# Reshaping a minibinder against a GatB/YqeY domain protein

The starting design is an 83-residue minibinder that lays its first helix across a helical face of its target, a GatB/YqeY domain-containing protein from Chloroflexota.

Target sequence: MSLKDRLTEDLKQAMRQGDERRKSTIRLVRAAITNAEIERGEELGDDKVLAIIAKQAKQRRESVAAFARAGRQDLVDQEEEELKILLSYLPAQMSRDEIEVVARQVIVEVGATSLAQMGEVMRRLMSQLKGKADGSLVNQVVREILTGEPKTS

Starting binder: PSRRERRERRPLMRALKHRLERILAQLEMAGDADDDDDADDLVDSDLSDDEVIEMASDFLSQKDYTASQVKRAIALLDRALAQ

Predicted structure:
Amino acid sequence: MSLKDRLTEDLKQAMRQGDERRKSTIRLVRAAITNAEIERGEELGDDKVLAIIAKQAKQRRESVAAFARAGRQDLVDQEEEELKILLSYLPAQMSRDEIEVVARQVIVEVGATSLAQMGEVMRRLMSQLKGKADGSLVNQVVREILTGEPKTS
Amino acid sequence: PSRRERRERRPLMRALKHRLERILAQLEMAGDADDDDDADDLVDSDLSDDEVIEMASDFLSQKDYTASQVKRAIALLDRALAQ
Repeated sequence: MSLKDRLTEDLKQAMRQGDERRKSTIRLVRAAITNAEIERGEELGDDKVLAIIAKQAKQRRESVAAFARAGRQDLVDQEEEELKILLSYLPAQMSRDEIEVVARQVIVEVGATSLAQMGEVMRRLMSQLKGKADGSLVNQVVREILTGEPKTS
Repeated sequence: PSRRERRERRPLMRALKHRLERILAQLEMAGDADDDDDADDLVDSDLSDDEVIEMASDFLSQKDYTASQVKRAIALLDRALAQ
């Protein structure tokens, strides 16, 4: 069963159960998929669908942090509910240590020795890690490897 | 406002904008979208980042808003984020 098929079935179930948060969250994902398919002129496979879901999850994570800093717990709670739904479609998120292992492998494969090759490393690495890792964390890890400056805190 | 103050407010403004964009999309899918002619009521204003944040936060607290009002809030956030 494709992710698109899963999203469709889960939408039907949310409608039957009156789960308004799940219904609206799934509808937004499906709308983003449809818009991307129109722009490309072709259907998206699971890898591209996963990337769309991961992007929306990242947006919710950033919003949780921003609303928490502003003292808006009501908005934090709403963002976290939507985030939980989106994460249910994504693979388990990689730890910093797991990202580092893969990043070192890609750096060797690319032959990268400096930040001059950061763009090439990131393109290849994010293609392999779609949905499993936050791009900001991956960027930080790669930068630290290429500069030799480990993060201490 | 200083460059530092703008940087400190940008994550909140982005979060507010993204929340409002989701609300707008939901209104449009439900067929509740207004004609854009309501935009004629918009006042060209030079709002500070704090005023834009307060206005957007007030929209998120309301139960009765229109697609045109949400679009206006998004436009003000876009202008503030572009600076």

Binder L12, A15 and L16 gather around target F67. Further along the helix, binder R19 and R22 form salt bridges with target E79 and E82, while binder Q26 and M29 lie against target S24, R27 and L28. From the second helix, binder L60 reaches target L75.

All structures and effects here come from computation, not from experiment. Each step makes several substitutions in the best binder so far, the incumbent, and is compared with it.

## Step 1: L16F, R19Y, Q26L

Q: Would L16F, R19Y and Q26L tighten or loosen the predicted grip on the target?

A: Neither, likely, so the incumbent stays. Binder Y19 gives up the salt bridges to target E79 and E82 but still hydrogen-bonds to Q78. Binder F16 and Y19 reach target L75, and binder L26 reaches target L28. The added nonpolar contact may offset the lost charge pairing.

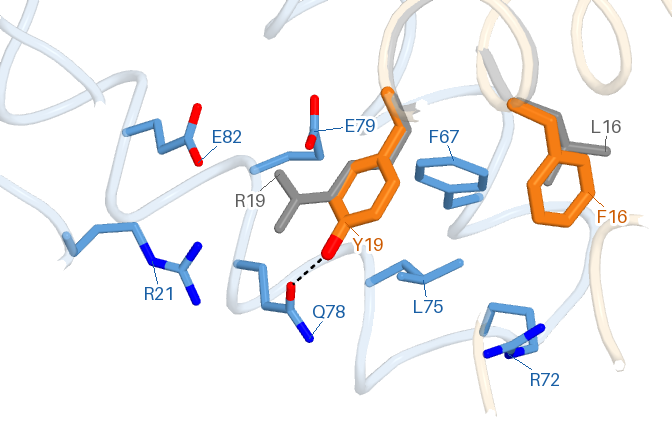
R19Y and L16F near target F67, L75, Q78, E79 and E82, with old side chains gray, new ones orange and target residues blue. These views use one predicted model apiece and draw its polar contacts as dashes; a bond that most other predictions lack is treated as absent in the text.

## Step 2: A15G, L16V, M29E

Q: Would A15G, L16V and M29E be a gain or a loss for predicted binding?

A: A large loss. Binder G15 only grazes target S63 and F67, though V16 still meets F67. Binder E29 gains a salt bridge to target R27 but leaves L28. Glycine and valine both suit helices poorly, which may add to the cost.

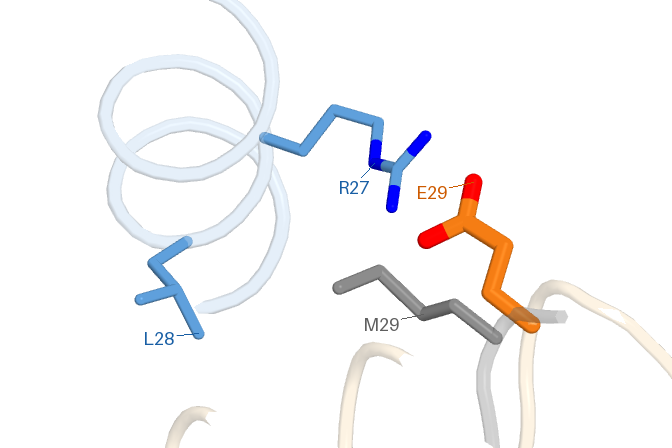
M29E beside target R27 and L28.

## Step 3: P11A, M29L, D36E

Q: Are P11A, M29L and D36E expected to increase affinity?

A: Yes, an increase is expected, and this becomes the incumbent. Binder L29 keeps target R27, binder E8 now rests against target R69, and binder A11 and E36 make little or no steady contact. Removing a proline may steady the first helix, but no substitution is tested alone.

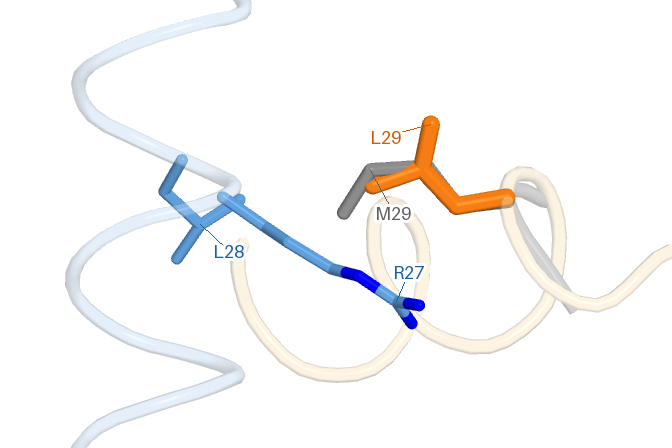
M29L beside target R27 and L28.

## Step 4: S2T, H18N, D58A

Q: What impact do S2T, H18N and D58A have on predicted binding strength?

A: It is about the same, and the incumbent stays. Binder N18 meets target Q59 as the histidine does, suggesting that the ring is dispensable. Binder positions 2 and 58 have no steady target contact before or after.

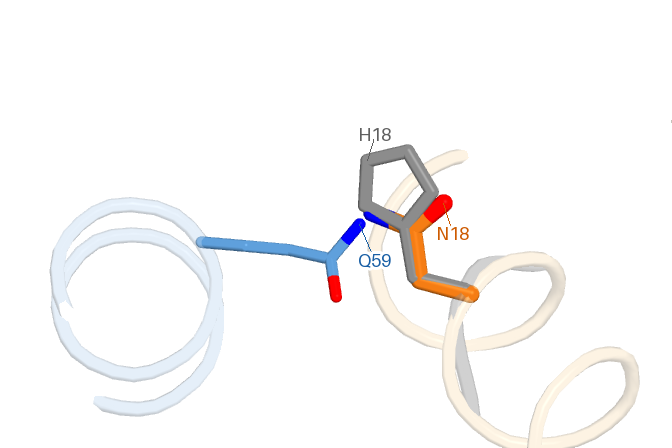
H18N beside target Q59.

## Step 5: L16N, R22S, L60T

Q: Do L16N, R22S and L60T make a better or a worse binder in the model?

A: A far worse one. Binder S22 hydrogen-bonds to target S24 but loses arginine's salt bridges to E79 and E82, its hydrogen bond to Q59 and its packing against L28 and R60. Binder N16 and T60 still touch target F67 and L75, though polar groups probably suit those greasy partners less well.

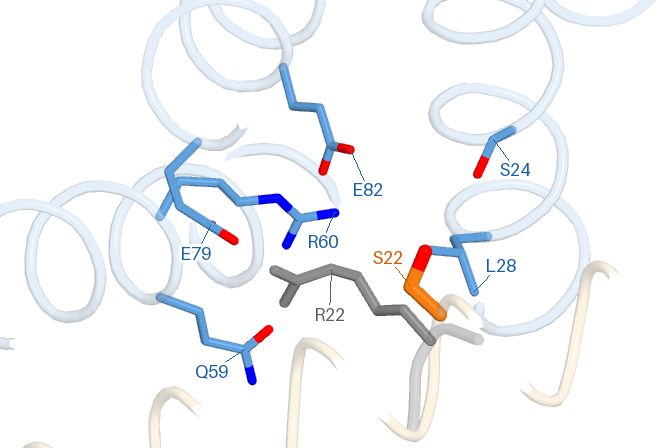
R22S among target S24, L28, Q59, R60, E79 and E82.

## Step 6: E8D, A15T, A25V

Q: True or false: relative to the incumbent, E8D, A15T and A25V are predicted to favor binding.

A: False; they would strongly disfavor it. Binder D8 gains a salt bridge to target R69, while binder T15 and V25 add packing on target A66 and L28. However, binder H18 loses its packing on target Q59, and binder R22 its hydrogen bond there. Branched side chains replacing alanines may wedge the helix away.

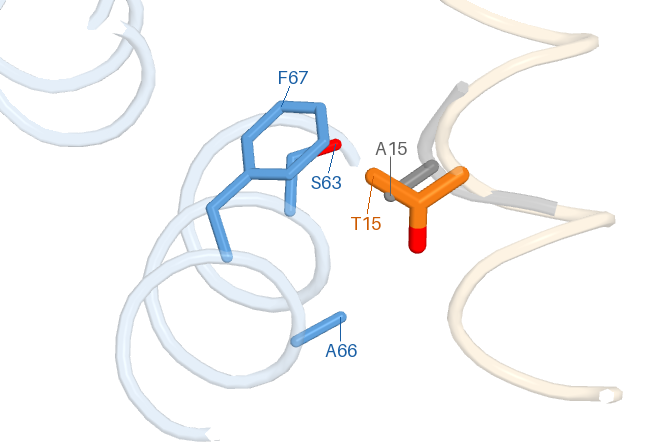
A15T against target S63, A66 and F67.

## Step 7: L12I, A15V, Q26M

Q: Would L12I, A15V and Q26M tighten or loosen the modelled grip?

A: Loosen it greatly, and the binder adopts a different pose. Binder I12 and V15 keep their partners, but M26 leaves target S24 and lies against R27, L28 and A31. Extra bulk at binder position 15 is again a plausible cause.

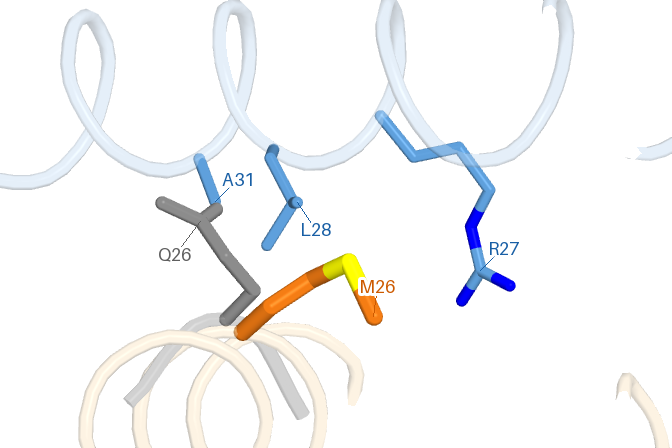
Q26M near target R27, L28 and A31, with the old binder laid onto the new pose.

## Step 8: L12Y, R19F, A25N

Q: Would L12Y, R19F and A25N be a gain or a loss for computed binding?

A: A loss. Binder F19 touches target L75 and Q78 but forfeits the salt bridges and, lacking tyrosine's hydroxyl, the Q78 hydrogen bond too. Binder Y12 keeps leucine's partners and N25 presses on target L28, while binder Q26 loses L28 and its hydrogen bond to the target S24 backbone. The cost may well be shared.

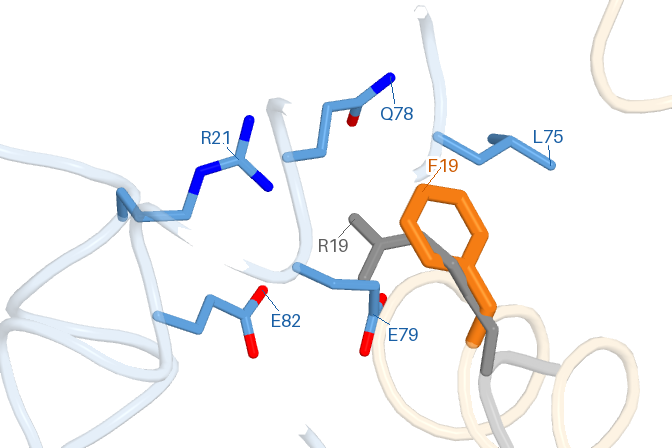
R19F near target L75, Q78, E79 and E82.

## Step 9: L12Y, A15K, S57D

Q: Are L12Y, A15K and S57D expected to raise affinity?

A: No; a large decrease is expected. Binder K15 and D57 form new salt bridges with target E62 and R72, and Y12 keeps its partners. But position 15 leaves target S63, and the binder's contacts from E8 to target R69 and from H18 and R22 to target Q59 disappear. Charge pairs apparently cannot make up for a poorly seated helix.

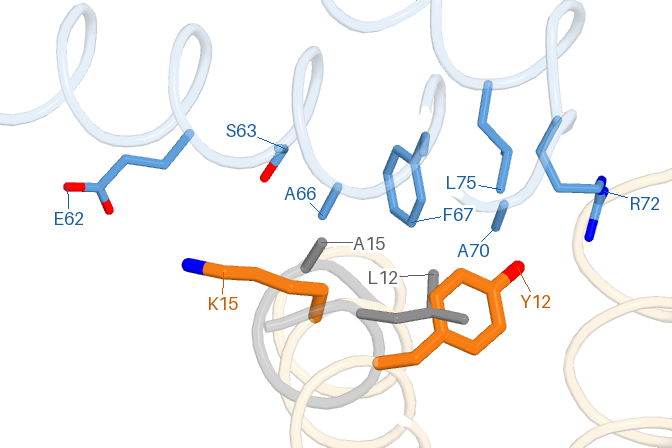
L12Y and A15K near target E62, S63, F67 and A70.

## Step 10: R19I, R22M, A25K

Q: How do R19I, R22M and A25K affect predicted binding strength?

A: It falls sharply, and the model cannot place the binder with confidence. There are no reliable new contacts to read, but removing both arginines plausibly leaves target E79 and E82 without partners.

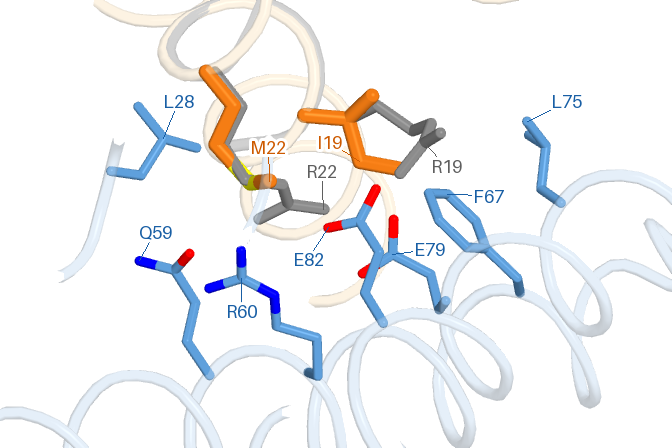
R22M and R19I near target L28, E79 and E82, with the variant laid onto the earlier design's pose.

## Step 11: E8Q, R19Y, L29I

Q: Do E8Q, R19Y and L29I give a better or a worse predicted binder?

A: A worse one. Binder Y19 again trades salt bridges for contact with target L75, and Q8 stays on target R69. Binder I29 only brushes target R27, which the leucine rests against. R19Y also appears in the neutral step 1, so its companions probably matter.

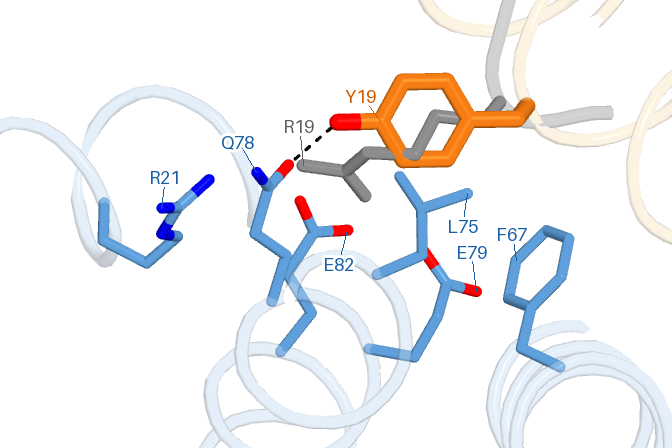
R19Y near target L75, Q78, E79 and E82.

## Step 12: E8I, L16V, R22H

Q: True or false: E8I, L16V and R22H would favor binding in the model.

A: False; they would heavily disfavor it. Binder H22 keeps only target L28, probably being too short and too weakly charged to bridge to E79 and E82. Binder I8 holds target R69, but V16 hardly reaches target F67, and binder L60 loses target L75.

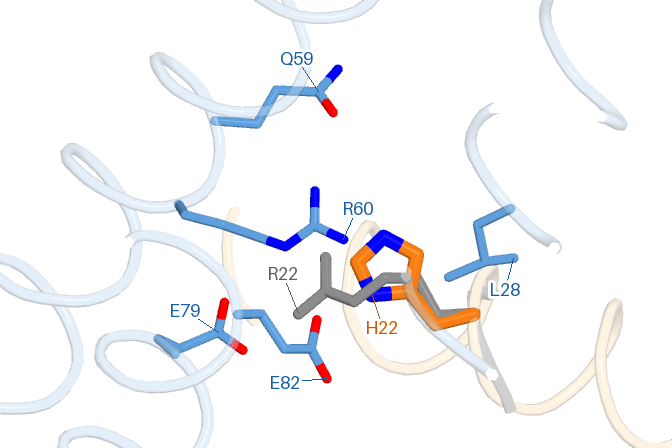
R22H among target L28, Q59, R60, E79 and E82.

## Step 13: L12I, A15L, R19L

Q: Would L12I, A15L and R19L tighten or loosen the computed grip?

A: Loosen it a great deal, with a change of pose. Binder I12 and L15 have no steady target contact, and L19 moves onto target S63, A66 and F67, roughly alanine 15's old place. A leucine at 15 may simply not fit the original arrangement.

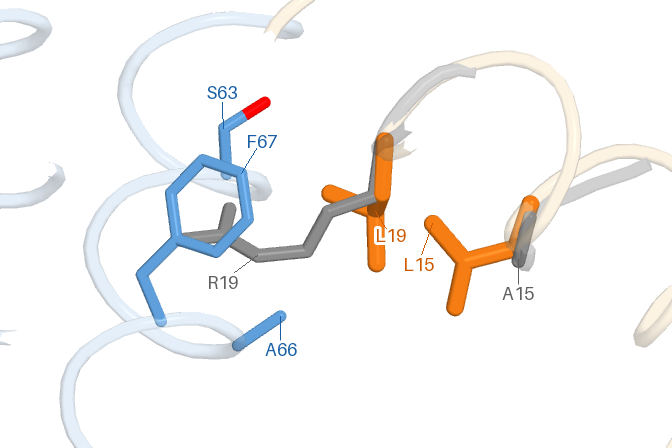
R19L and A15L with target S63, A66 and F67, the old binder laid onto the new pose.

## Step 14: Q26L, F59L, Y65P

Q: Would Q26L, F59L and Y65P be a gain or a loss for predicted binding?

A: A gain, and all three pass into the new incumbent. Binder L26 gives up the hydrogen bond to the target S24 backbone but still lies against S24 and L28, a nonpolar neighbor that should suit leucine. Binder L59 and P65 make no steady target contact and could act through the fold. Since Q26L also appears in the neutral step 1, the credit remains unassigned.

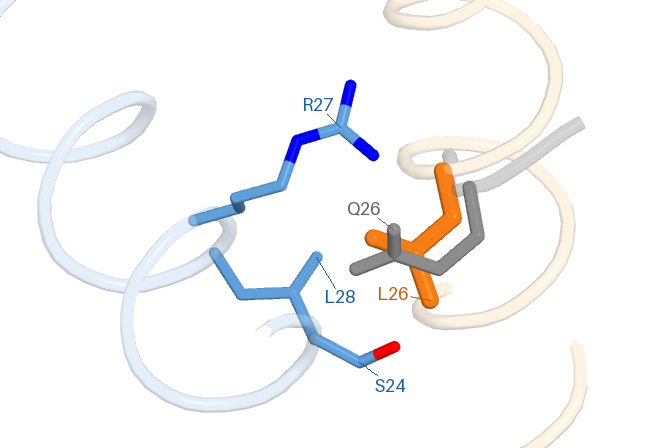
Q26L beside target S24, R27 and L28.

## Step 15: A11V, R22V, A30Q

Q: Are A11V, R22V and A30Q expected to increase affinity?

A: No; a decrease is expected. Binder V11 gains packing on target A66, and Q30 only skims target R27. Binder V22 retains target L28 but none of arginine's polar contacts, the likeliest cost, and binder R19 also loses target Q78.

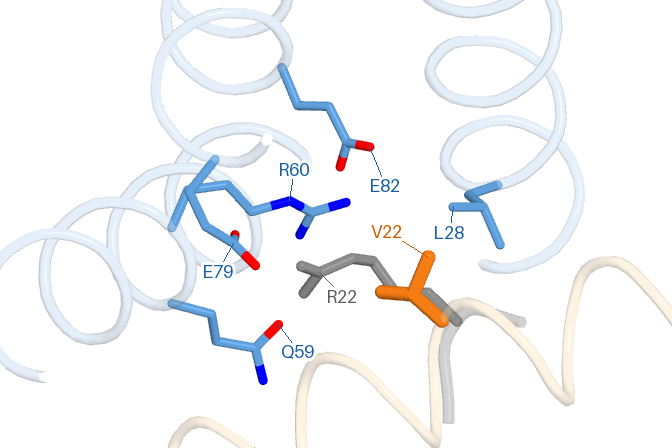
R22V among target L28, Q59, R60, E79 and E82.

## Step 16: R22E, L29F, S61H

Q: What do R22E, L29F and S61H do to modelled binding strength?

A: It drops steeply, and the pose shifts. Binder E22 pairs with target R60 but loses E79 and E82, which should repel it. Binder F29 moves from target R27 toward T34, and binder H61 hydrogen-bonds to target D74 and Q78. These new contacts seem a poor exchange for the arginine's.

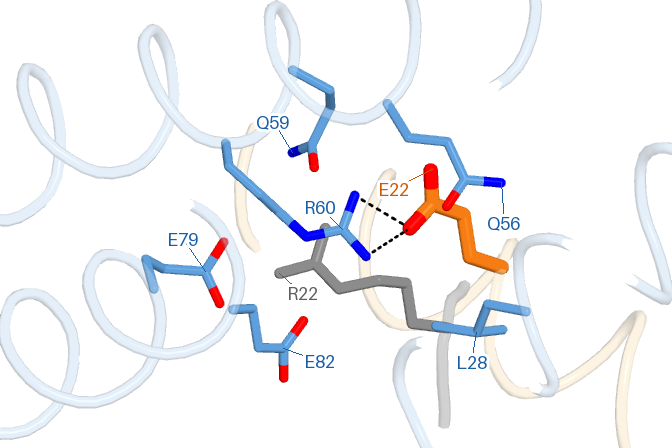
R22E among target L28, R60, E79 and E82.

## Step 17: R19I, A30D, S61A

Q: Do R19I, A30D and S61A make the predicted binder better or worse?

A: Neither; it stays comparable, and the incumbent remains. Binder I19 swaps its polar contacts for packing on target F67 and E79. Binder D30 adds a possibly compensating salt bridge to target R27, and A61 has no steady contact. Unlike in step 10, binder R22 is still present, which may make R19 expendable.

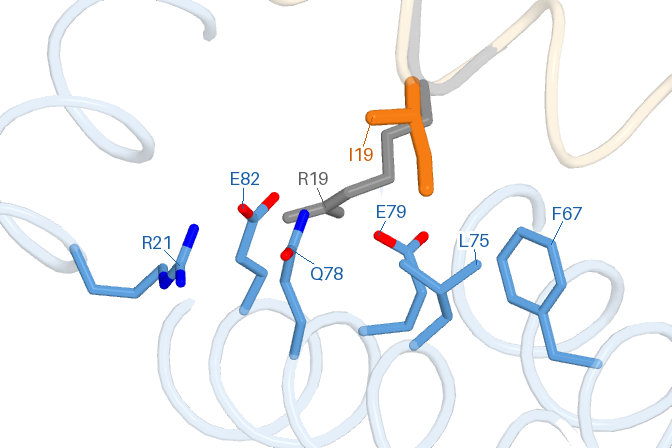
R19I near target F67, Q78, E79 and E82.

## Step 18: E8D, A15G, L16A

Q: True or false: E8D, A15G and L16A are predicted to favor binding.

A: False; they would disfavor it. Each side chain shrinks and its contact fades: binder D8 with target R69, G15 with target S63 and F67, and A16 with target F67. This likely leaves the aromatic ring poorly covered.

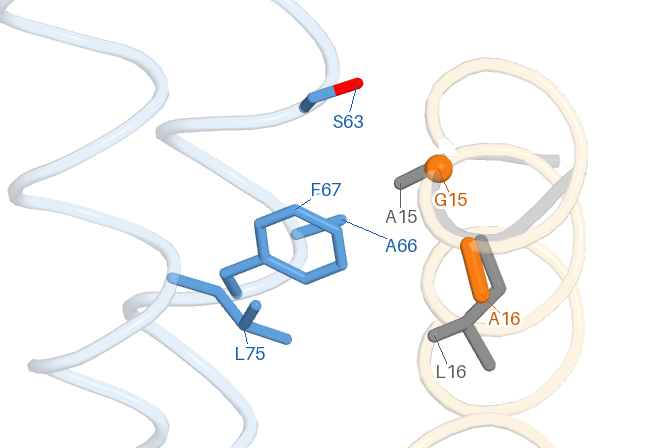
A15G and L16A near target S63, A66 and F67.

## Step 19: A15R, R19M, A25E

Q: Would A15R, R19M and A25E tighten or loosen the predicted grip?

A: Loosen it severely, leaving no trustworthy pose and so no contacts to explain the result. Placing long, charged side chains where two alanines face the target is a plausible problem.

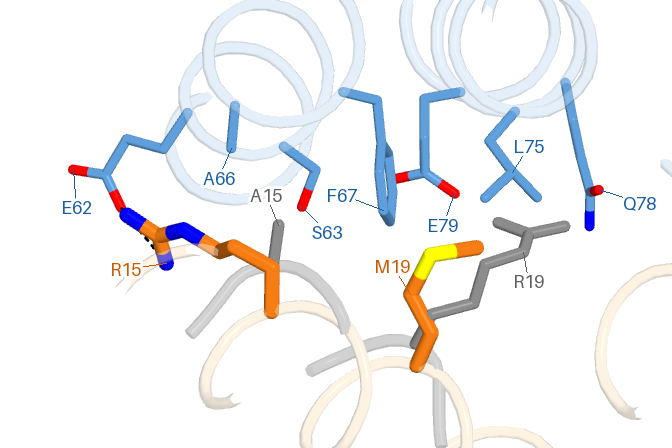
R19M and A15R near target S63, F67, Q78 and E79, with the variant's substitutions shown in close-up.

## The final design: P11A, Q26L, M29L, D36E, F59L, Y65P

The best design overall is the incumbent from step 14, which also carries the substitutions of step 3. Its modelled interface is confident, and it is predicted to bind far better than the start.

Final binder: PSRRERRERRALMRALKHRLERILALLELAGDADDEDDADDLVDSDLSDDEVIEMASDLLSQKDPTASQVKRAIALLDRALAQ

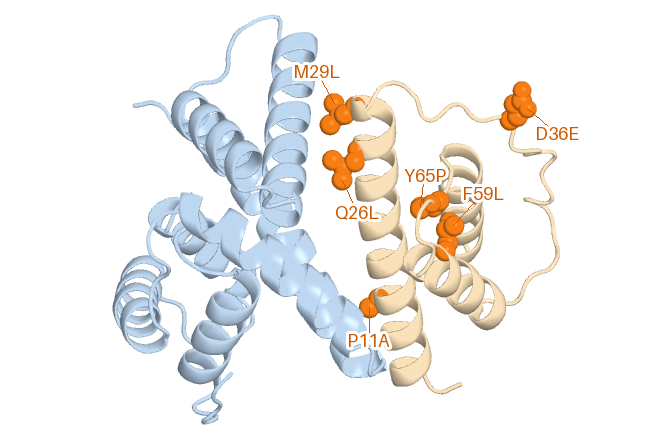
The final complex, with the target pale blue, the binder pale orange and side chains that differ from the start as orange spheres.

## What this target wants

The predictions favor a closely seated helix that covers target F67 with nonpolar side chains: leucine at binder 12, alanine at 15, and leucine or perhaps phenylalanine at 16. Every variant that replaces A15, with something smaller or larger, fares worse.

They also favor arginine at binder 22, long enough to lie along target L28 and R60 while reaching Q59, E79 and E82. Binder R19 reinforces that acidic patch, though tyrosine or isoleucine is tolerated in some combinations. Leucines at binder 26 and 29 suit the target surface around S24, R27, L28 and A31. On the second helix, binder L60 covers target L75 and binder S57 hydrogen-bonds to target R72.

Because the substitutions come in groups, these preferences are inferences. The predictions argue against crowding binder positions 15 and 25, trimming 16, removing R22, or accepting a new salt bridge at the price of close packing.